# A minibinder against a DUF3841 domain-containing protein from Nocardia

The surface this binder covers is built mostly from helices and loops, with strand residues contributing aromatic rings. It offers hydrophobic patches interspersed with polar and charged side chains.

Target sequence: MRLWTLQAAEVVDAVRDNGIFRAQWQYAIVNWRPAYRAMVAEMERRGIACHGAAPVWCWPGRALRPRATRHTANSLLGLDQWARGVHLIKLDVPAALTMSTSYARWNDYLGVTMELLRNAGRNDGPAFPPDQAPMDWSSTLDNEWDNLQIVIPELRREWIVRSRYYPPDAETAARIAADPDLNPSLAVRTSPLSSAS

The starting binder, a helical protein of 86 residues: MEDDLFDLLRLMNNRQLWRLFERAPKSITSSEDYAELIRIMLKFNSRVIYVLMNSDDEELEEKLEELKEEFRSDLREFRRKIRERR

Modelled complex:
Amino acid sequence: MRLWTLQAAEVVDAVRDNGIFRAQWQYAIVNWRPAYRAMVAEMERRGIACHGAAPVWCWPGRALRPRATRHTANSLLGLDQWARGVHLIKLDVPAALTMSTSYARWNDYLGVTMELLRNAGRNDGPAFPPDQAPMDWSSTLDNEWDNLQIVIPELRREWIVRSRYYPPDAETAARIAADPDLNPSLAVRTSPLSSAS
Amino acid sequence: MEDDLFDLLRLMNNRQLWRLFERAPKSITSSEDYAELIRIMLKFNSRVIYVLMNSDDEELEEKLEELKEEFRSDLREFRRKIRERR
Repeated sequence: MRLWTLQAAEVVDAVRDNGIFRAQWQYAIVNWRPAYRAMVAEMERRGIACHGAAPVWCWPGRALRPRATRHTANSLLGLDQWARGVHLIKLDVPAALTMSTSYARWNDYLGVTMELLRNAGRNDGPAFPPDQAPMDWSSTLDNEWDNLQIVIPELRREWIVRSRYYPPDAETAARIAADPDLNPSLAVRTSPLSSAS
Repeated sequence: MEDDLFDLLRLMNNRQLWRLFERAPKSITSSEDYAELIRIMLKFNSRVIYVLMNSDDEELEEKLEELKEEFRSDLREFRRKIRERR
């Protein structure tokens, strides 16, 4: 199946160096994890083994053009994920390892599970039972604004057809440089060794 | 308060905005109001992704601006409903 994905430079490094990337739960937003665990459970019910990893997000169809790629990265990725630029990766993945679902229904489900966590006084937890948080995992599109999303259990070097690098644009680069959480130079300048001199 | 929320959502950057929103602005005190705002934000994200994937480069800026205005309208209506219940 021909897919595309936007990935941070660290993901491409892992695939290049190790032949495989599996998404780690520590990088999943904490109060999104029950929904992500439900998605993994559905993938495994369909025979797609995730091997303890979180899903990798992909999209069907034609790879994005350069201008749309930067806007999409800003919409899907945080500044921390795109600080070293992003790679638009065209993939050919065995269809048996793909699960296609409605992106709109996924976002609604995500919102429901975030609300359930907040009501329970938690910010993390296991997947909610289907009777508390129902989800239609089919690939039927919900409305005129909907898209298919496609999740896979891993990203393998042999699946990459083409990869294209996009640095942050000037505006995004300025935001990254000014953010003390994203610019380690700002943190290092306040080190105790510097103060002791 | 409502201006702070609007300004945060105008700066839409998915993860950073969601992290700020987890700390809930002081004006949002009920679980139902929190859930409604999340639904508004997720609807906007979904439509932005649709436009980015389905539009020609020449149309992108106009369509994205239309979605931003729809999002602002949804936020104004949300603020109005909260004020009227209180």

Every structure and every verdict on binding here comes from computation, with no experimental measurement behind it. Each variant is built on the running best and compared with it.

## The third helix and the loop before the second

Binder S31 hydrogen-bonds to target N119, while binder Y50 lies against target E144, W145 and N147. What happens with S31N/Y50D?

The modelled interface deteriorates, and the starting design stays. No reliable pose emerges, so the new contacts are unknown. Trading an aromatic ring for a carboxylate near the target's acidic E144 and D146 may be costly, but S31N could also contribute.

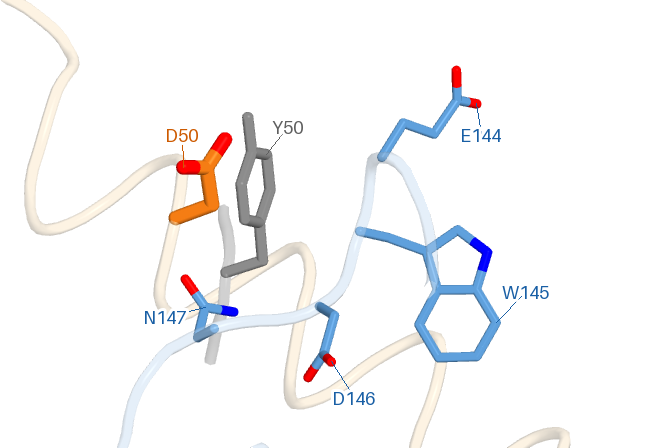
Y50D beside target E144, W145, D146 and N147, with the old side chain gray, the new one orange and target residues blue. Throughout, dashed lines are the polar contacts of just the one model drawn; the discussion ignores those that don't recur across predictions.

Binder R39 has no consistent partner, and binder M53 rests on the target's strand residues W4 and W59. How does R39L/M53Q fare?

The calculation disfavors it, again without a trustworthy pose, and it is dropped. Glutamine is about as long as methionine, but its polar amide plausibly suits a tryptophan-lined pocket less well. The part played by R39L cannot be separated.

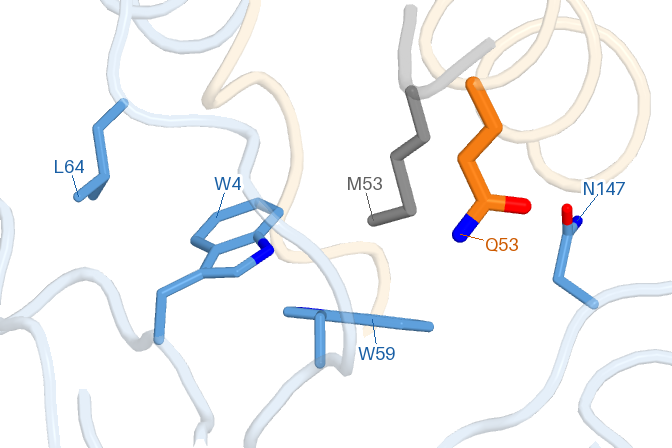
M53Q with target W4, W59, L64 and N147.

Binder N14, in a loop, only grazes target L76, while Y50 sits against the target's E144, W145 and N147. What does N14E/Y50H do?

The predicted effect is about neutral, so the starting design remains. In a shifted pose, E14 lies against target W32, and H50 keeps the W145 contact while hydrogen-bonding to the backbone of target E144. Binder R15 loses its salt bridge to target D80. Gains and losses may cancel, and histidine seems able to supply a ring in place of tyrosine.

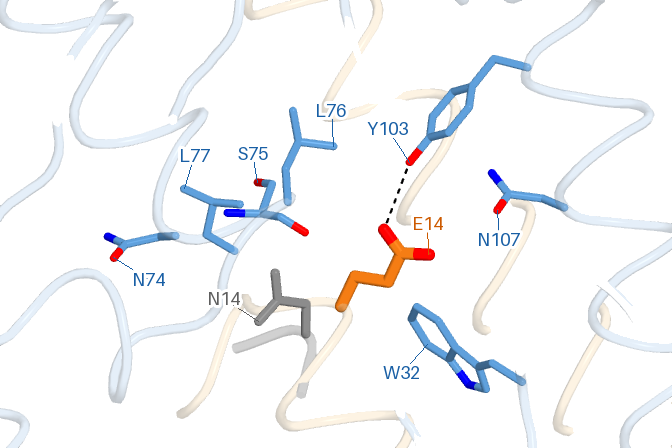
N14E with target W32, N74, S75, L76, L77, Y103 and N107.

## The pocket at target W4 and W59

Loop residue A24 of the binder has no regular contact, and M53 lies on target W4 and W59. What comes of A24D/M53W?

The modelled interface improves, and this variant becomes the running best. D24 finds no stable partner, whereas W53 meets target W57, W59, L64 and N147 as the pose shifts. Binder Y50 also gains a hydrogen bond to the backbone of target E144. A broad ring filling a largely hydrophobic pocket is the likelier explanation, though the two replacements are not tested apart.

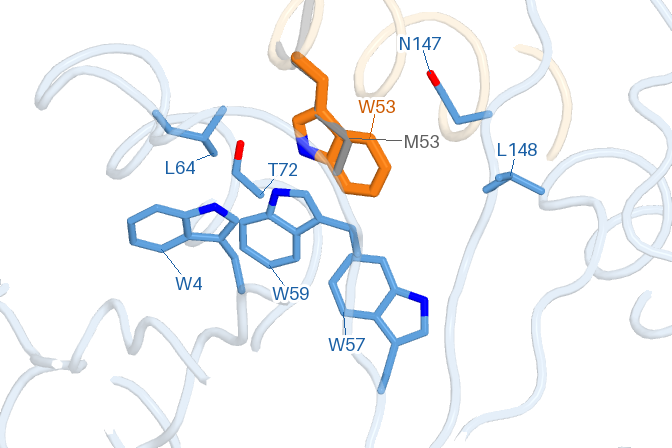
M53W among target W4, W57, W59, L64, T72, N147 and L148.

Binder W53 now touches target W57, W59, L64 and N147. What if W53F, on its own, makes the ring smaller?

This is predicted to improve binding, and F53 is carried forward. It contacts target W4, W59, L64 and T72. Farther away, binder L11 meets target E171, and binder M12 and N13 form hydrogen bonds to the backbone of target S75 and L77. The gain belongs to this one replacement. Phenylalanine probably fits the pocket better, letting the rest of the binder settle.

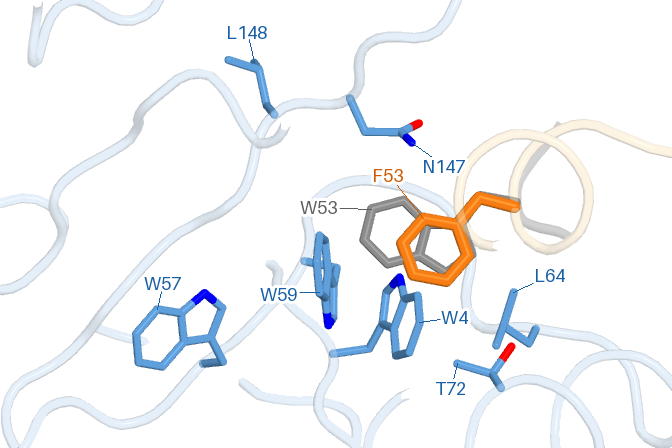
W53F among target W4, W57, W59, L64, T72, N147 and L148.

## The second helix and the loop after it

In the running best, binder E22 touches target I29 and hydrogen-bonds to the backbone of V30, while binder D24 now forms a salt bridge with target R118. Where does E22W/D24E lead?

The predicted effect is negative, and neither replacement is kept. W22 leans on target R118 in place of the old partners, and E24 has no lasting contact. Tryptophan cannot accept hydrogen bonds as a carboxylate does, and glutamate's extra length may misplace the charge at position 24. Either could matter.

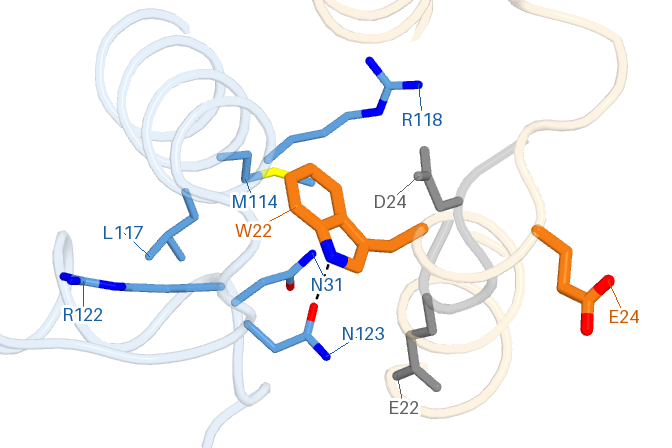
E22W and D24E near target N31, M114, L117, R118, R122 and N123, with the old binder laid onto the new pose.

Binder Q16 rests against target L79 and hydrogen-bonds to target R175. How does the interface respond to Q16Y?

The replacement is computed to be unfavorable, so glutamine stays. Y16 engages nothing consistently, the pose moves, and binder R10 and L11 lose their contacts around target E171 and R175. A rigid ring apparently cannot reproduce the reach and hydrogen bonding of the flexible amide.

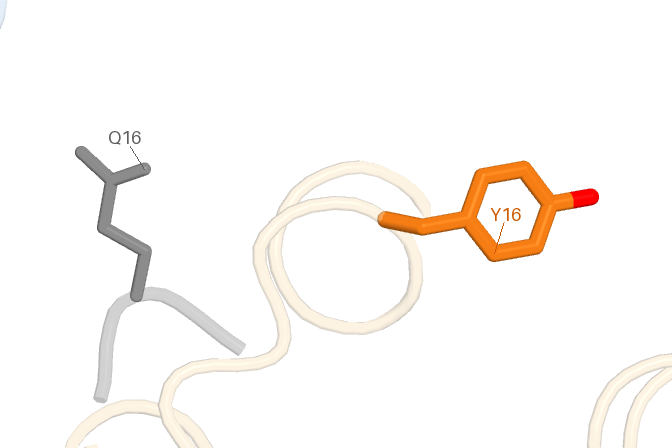
Q16Y, with the old binder laid onto the new pose and no target residue near enough to draw.

Binder R19 pairs with target D80, and R47, on the third helix, lies against target W145. What follows from R19Q/R47M?

The calculation disfavors the pair, leaving the running best unchanged. Q19 loses the salt bridge, while M47 still touches W145. Methionine preserves a long aliphatic chain but lacks the positive charge that can interact with an aromatic face. Either lost charge could contribute.

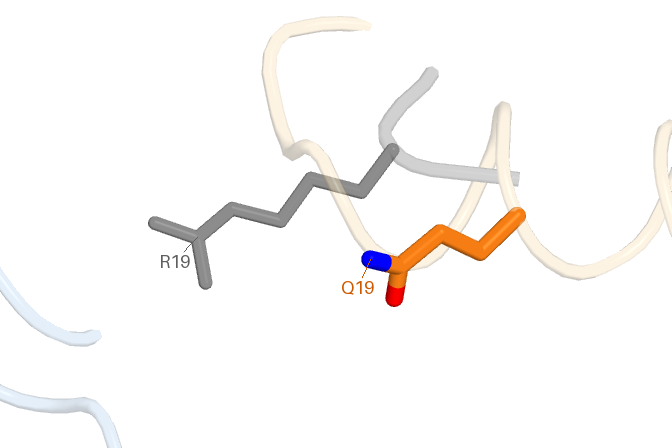
R19Q, with the old binder laid onto the new pose and no target residue near enough to draw.

Binder Q16 contacts target L79 and R175, and binder I28 hydrogen-bonds through its backbone to target R118. What is the effect of Q16S/I28K?

It is predicted to impair binding and is set aside. Neither new residue holds a contact in the shifted pose, although binder D7 gains a salt bridge to target R175. Serine may be too short to do glutamine's job, and lysine may be unwelcome near the positive R118.

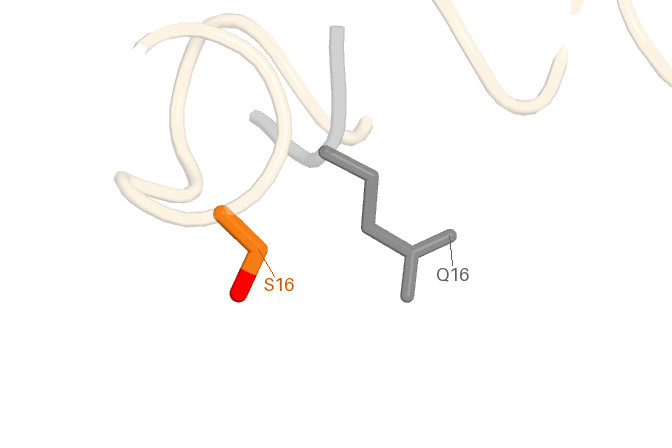
Q16S, with the old binder laid onto the new pose and no target residue near enough to draw.

## Along the third helix

Binder R47 lies on target W145, and binder N54 hydrogen-bonds to target N147. What happens to this target loop's contacts with R47E/N54S?

The modelled interface deteriorates sharply, and the variant is discarded. Both positions lose their partners. Glutamate brings negative charge toward an already acidic loop, and serine probably falls short of N147, but their shares of the damage are unknown.

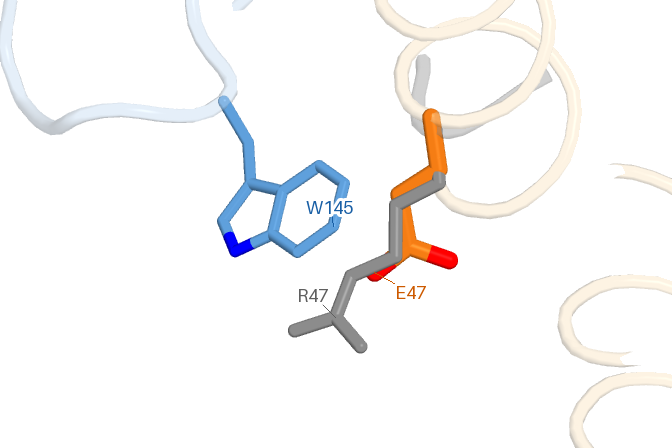
R47E beside target W145.

Binder I38 sits against target G111 and M114, and F53 against target W4, W59, L64 and T72. How does I38L/F53L compare?

The predicted effect is negative, so I38 and F53 remain. L38 keeps the same partners. With the pose shifted, L53 touches target W4, W59 and N147 but no longer L64 or T72. This points toward leucine filling the pocket less completely than a ring, without clearing I38L.

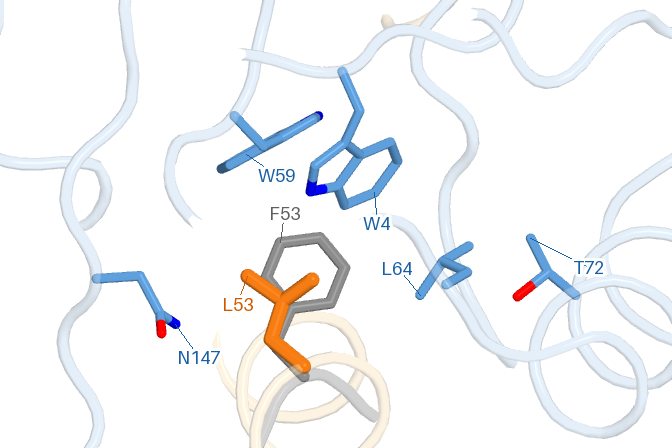
F53L with target W4, W59, L64, T72 and N147.

Binder L42 touches target N107, and N54 has its hydrogen bond to target N147. What results from L42V/N54D?

This pair is computed to be strongly unfavorable and is not kept. The pose shifts, bringing V42 against target Y103, N107 and W145, while D54 loses its partner. Aspartate has asparagine's shape, but its side chain cannot donate a hydrogen bond and adds charge near the acidic loop. Both variants that replace N54 fare very poorly in the calculation, which suggests that the amide matters, although each carries a second replacement.

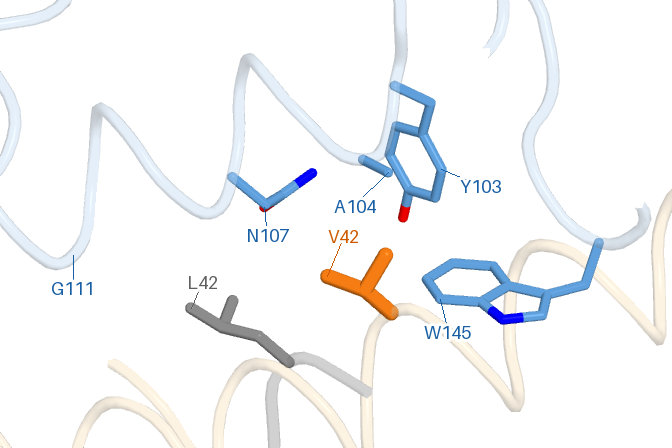
L42V with target Y103, A104, N107, G111 and W145.

Binder S46 hydrogen-bonds to target N107, and binder V48 just brushes target S75. What does S46T/V48K bring?

The calculation favors it, and it becomes the running best. T46 keeps the hydrogen bond and adds contact with target A104, probably through its extra methyl group. The longer K48 lies against S75 and hydrogen-bonds to it, and binder I49 regains target W59. Either replacement could drive the gain. The contacts of binder R10 and L11 with target E171 and R175 disappear here too, so their loss alone is a weak explanation for earlier setbacks.

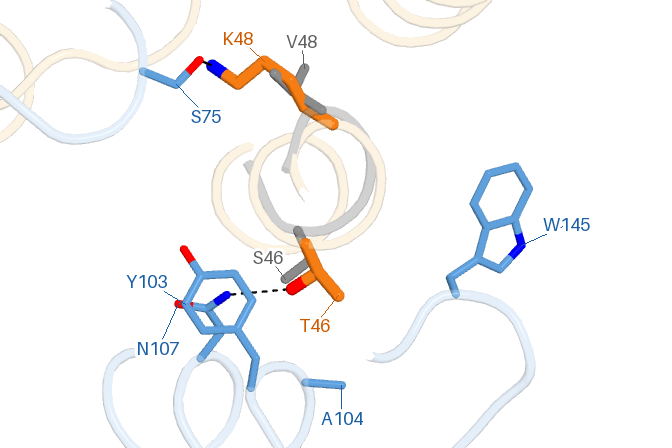
S46T and V48K with target S75, Y103, A104, N107 and W145.

## Around target D80 and the helix bearing N107

Binder R19 still pairs with target D80, and L42 now touches target N107 and L110. What about R19G/L42I?

The modelled interface is about as good as before, and the running best stays. G19 has no partner, and I42 keeps only N107. The pose shifts, and binder D56 gains a salt bridge to target R65, which may compensate. The R19 salt bridge thus looks dispensable here, so its loss need not explain the result of R19Q/R47M.

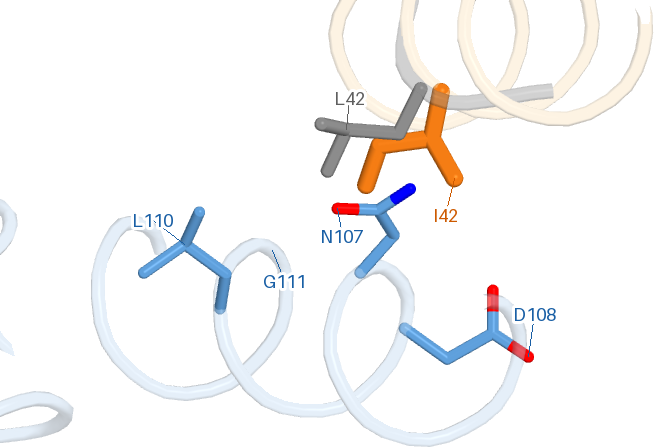
L42I with target N107, D108, L110 and G111.

Binder R15 lies across target I29, L76 and L77, and binder Y34 across target M114, E115 and R118. How does R15E/Y34L turn out?

It is predicted to impair binding and is not adopted. In a shifted pose, E15 touches target I29 and G78 and hydrogen-bonds to the G78 backbone, but sits close to the like-charged D80. L34 retains only R118. Charge repulsion and the loss of a broad ring are both plausible causes.

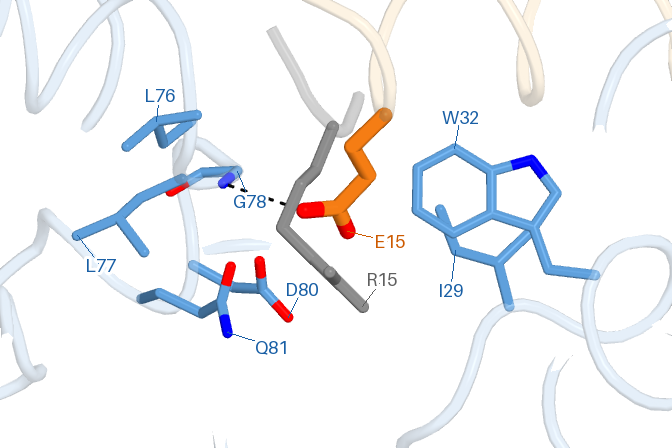
R15E with target I29, W32, L76, L77, G78, D80 and Q81.

## What this surface asks of a binder

The best design overall carries A24D/S46T/V48K/M53F. Its modelled interface is confident and far better than that of the start.

Final sequence: MEDDLFDLLRLMNNRQLWRLFERDPKSITSSEDYAELIRIMLKFNTRKIYVLFNSDDEELEEKLEELKEEFRSDLREFRRKIRERR

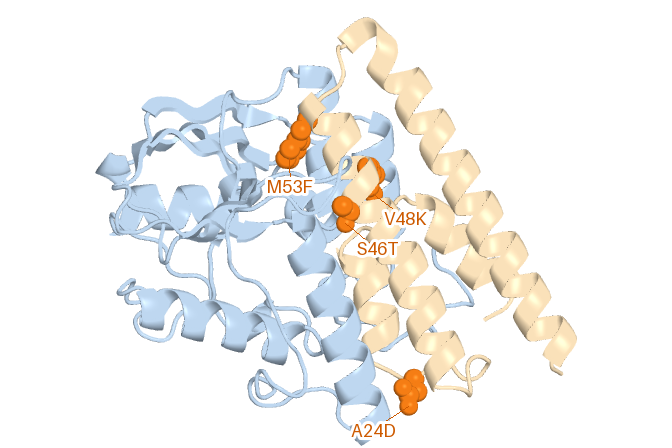
The final complex, with the target pale blue, the binder pale orange and the side chains that differ from the start as orange spheres.

The predictions most clearly favor phenylalanine at binder position 53, in the pocket formed by target W4, W59, L64 and T72. They also favor keeping Q16 against target L79. These are the positions tested with single replacements.

The remaining preferences are inferred from pairs. Near target W145 and N147, the calculations favor R47, a ring at position 50 and the N54 amide. They favor T46 together with K48, reaching target N107 and S75. Along the target's M114 to R118 stretch, they support Y34 and the short carboxylate of D24, with E22 bonding to the backbone of target V30. Binder W18, I49 and L52 supply further hydrophobic contact but are never varied.

The predictions argue against acidic side chains at binder positions 47, 50 and 54, which face an acidic loop, and at position 15 near target D80. They also discourage a polar or non-aromatic residue in place of F53.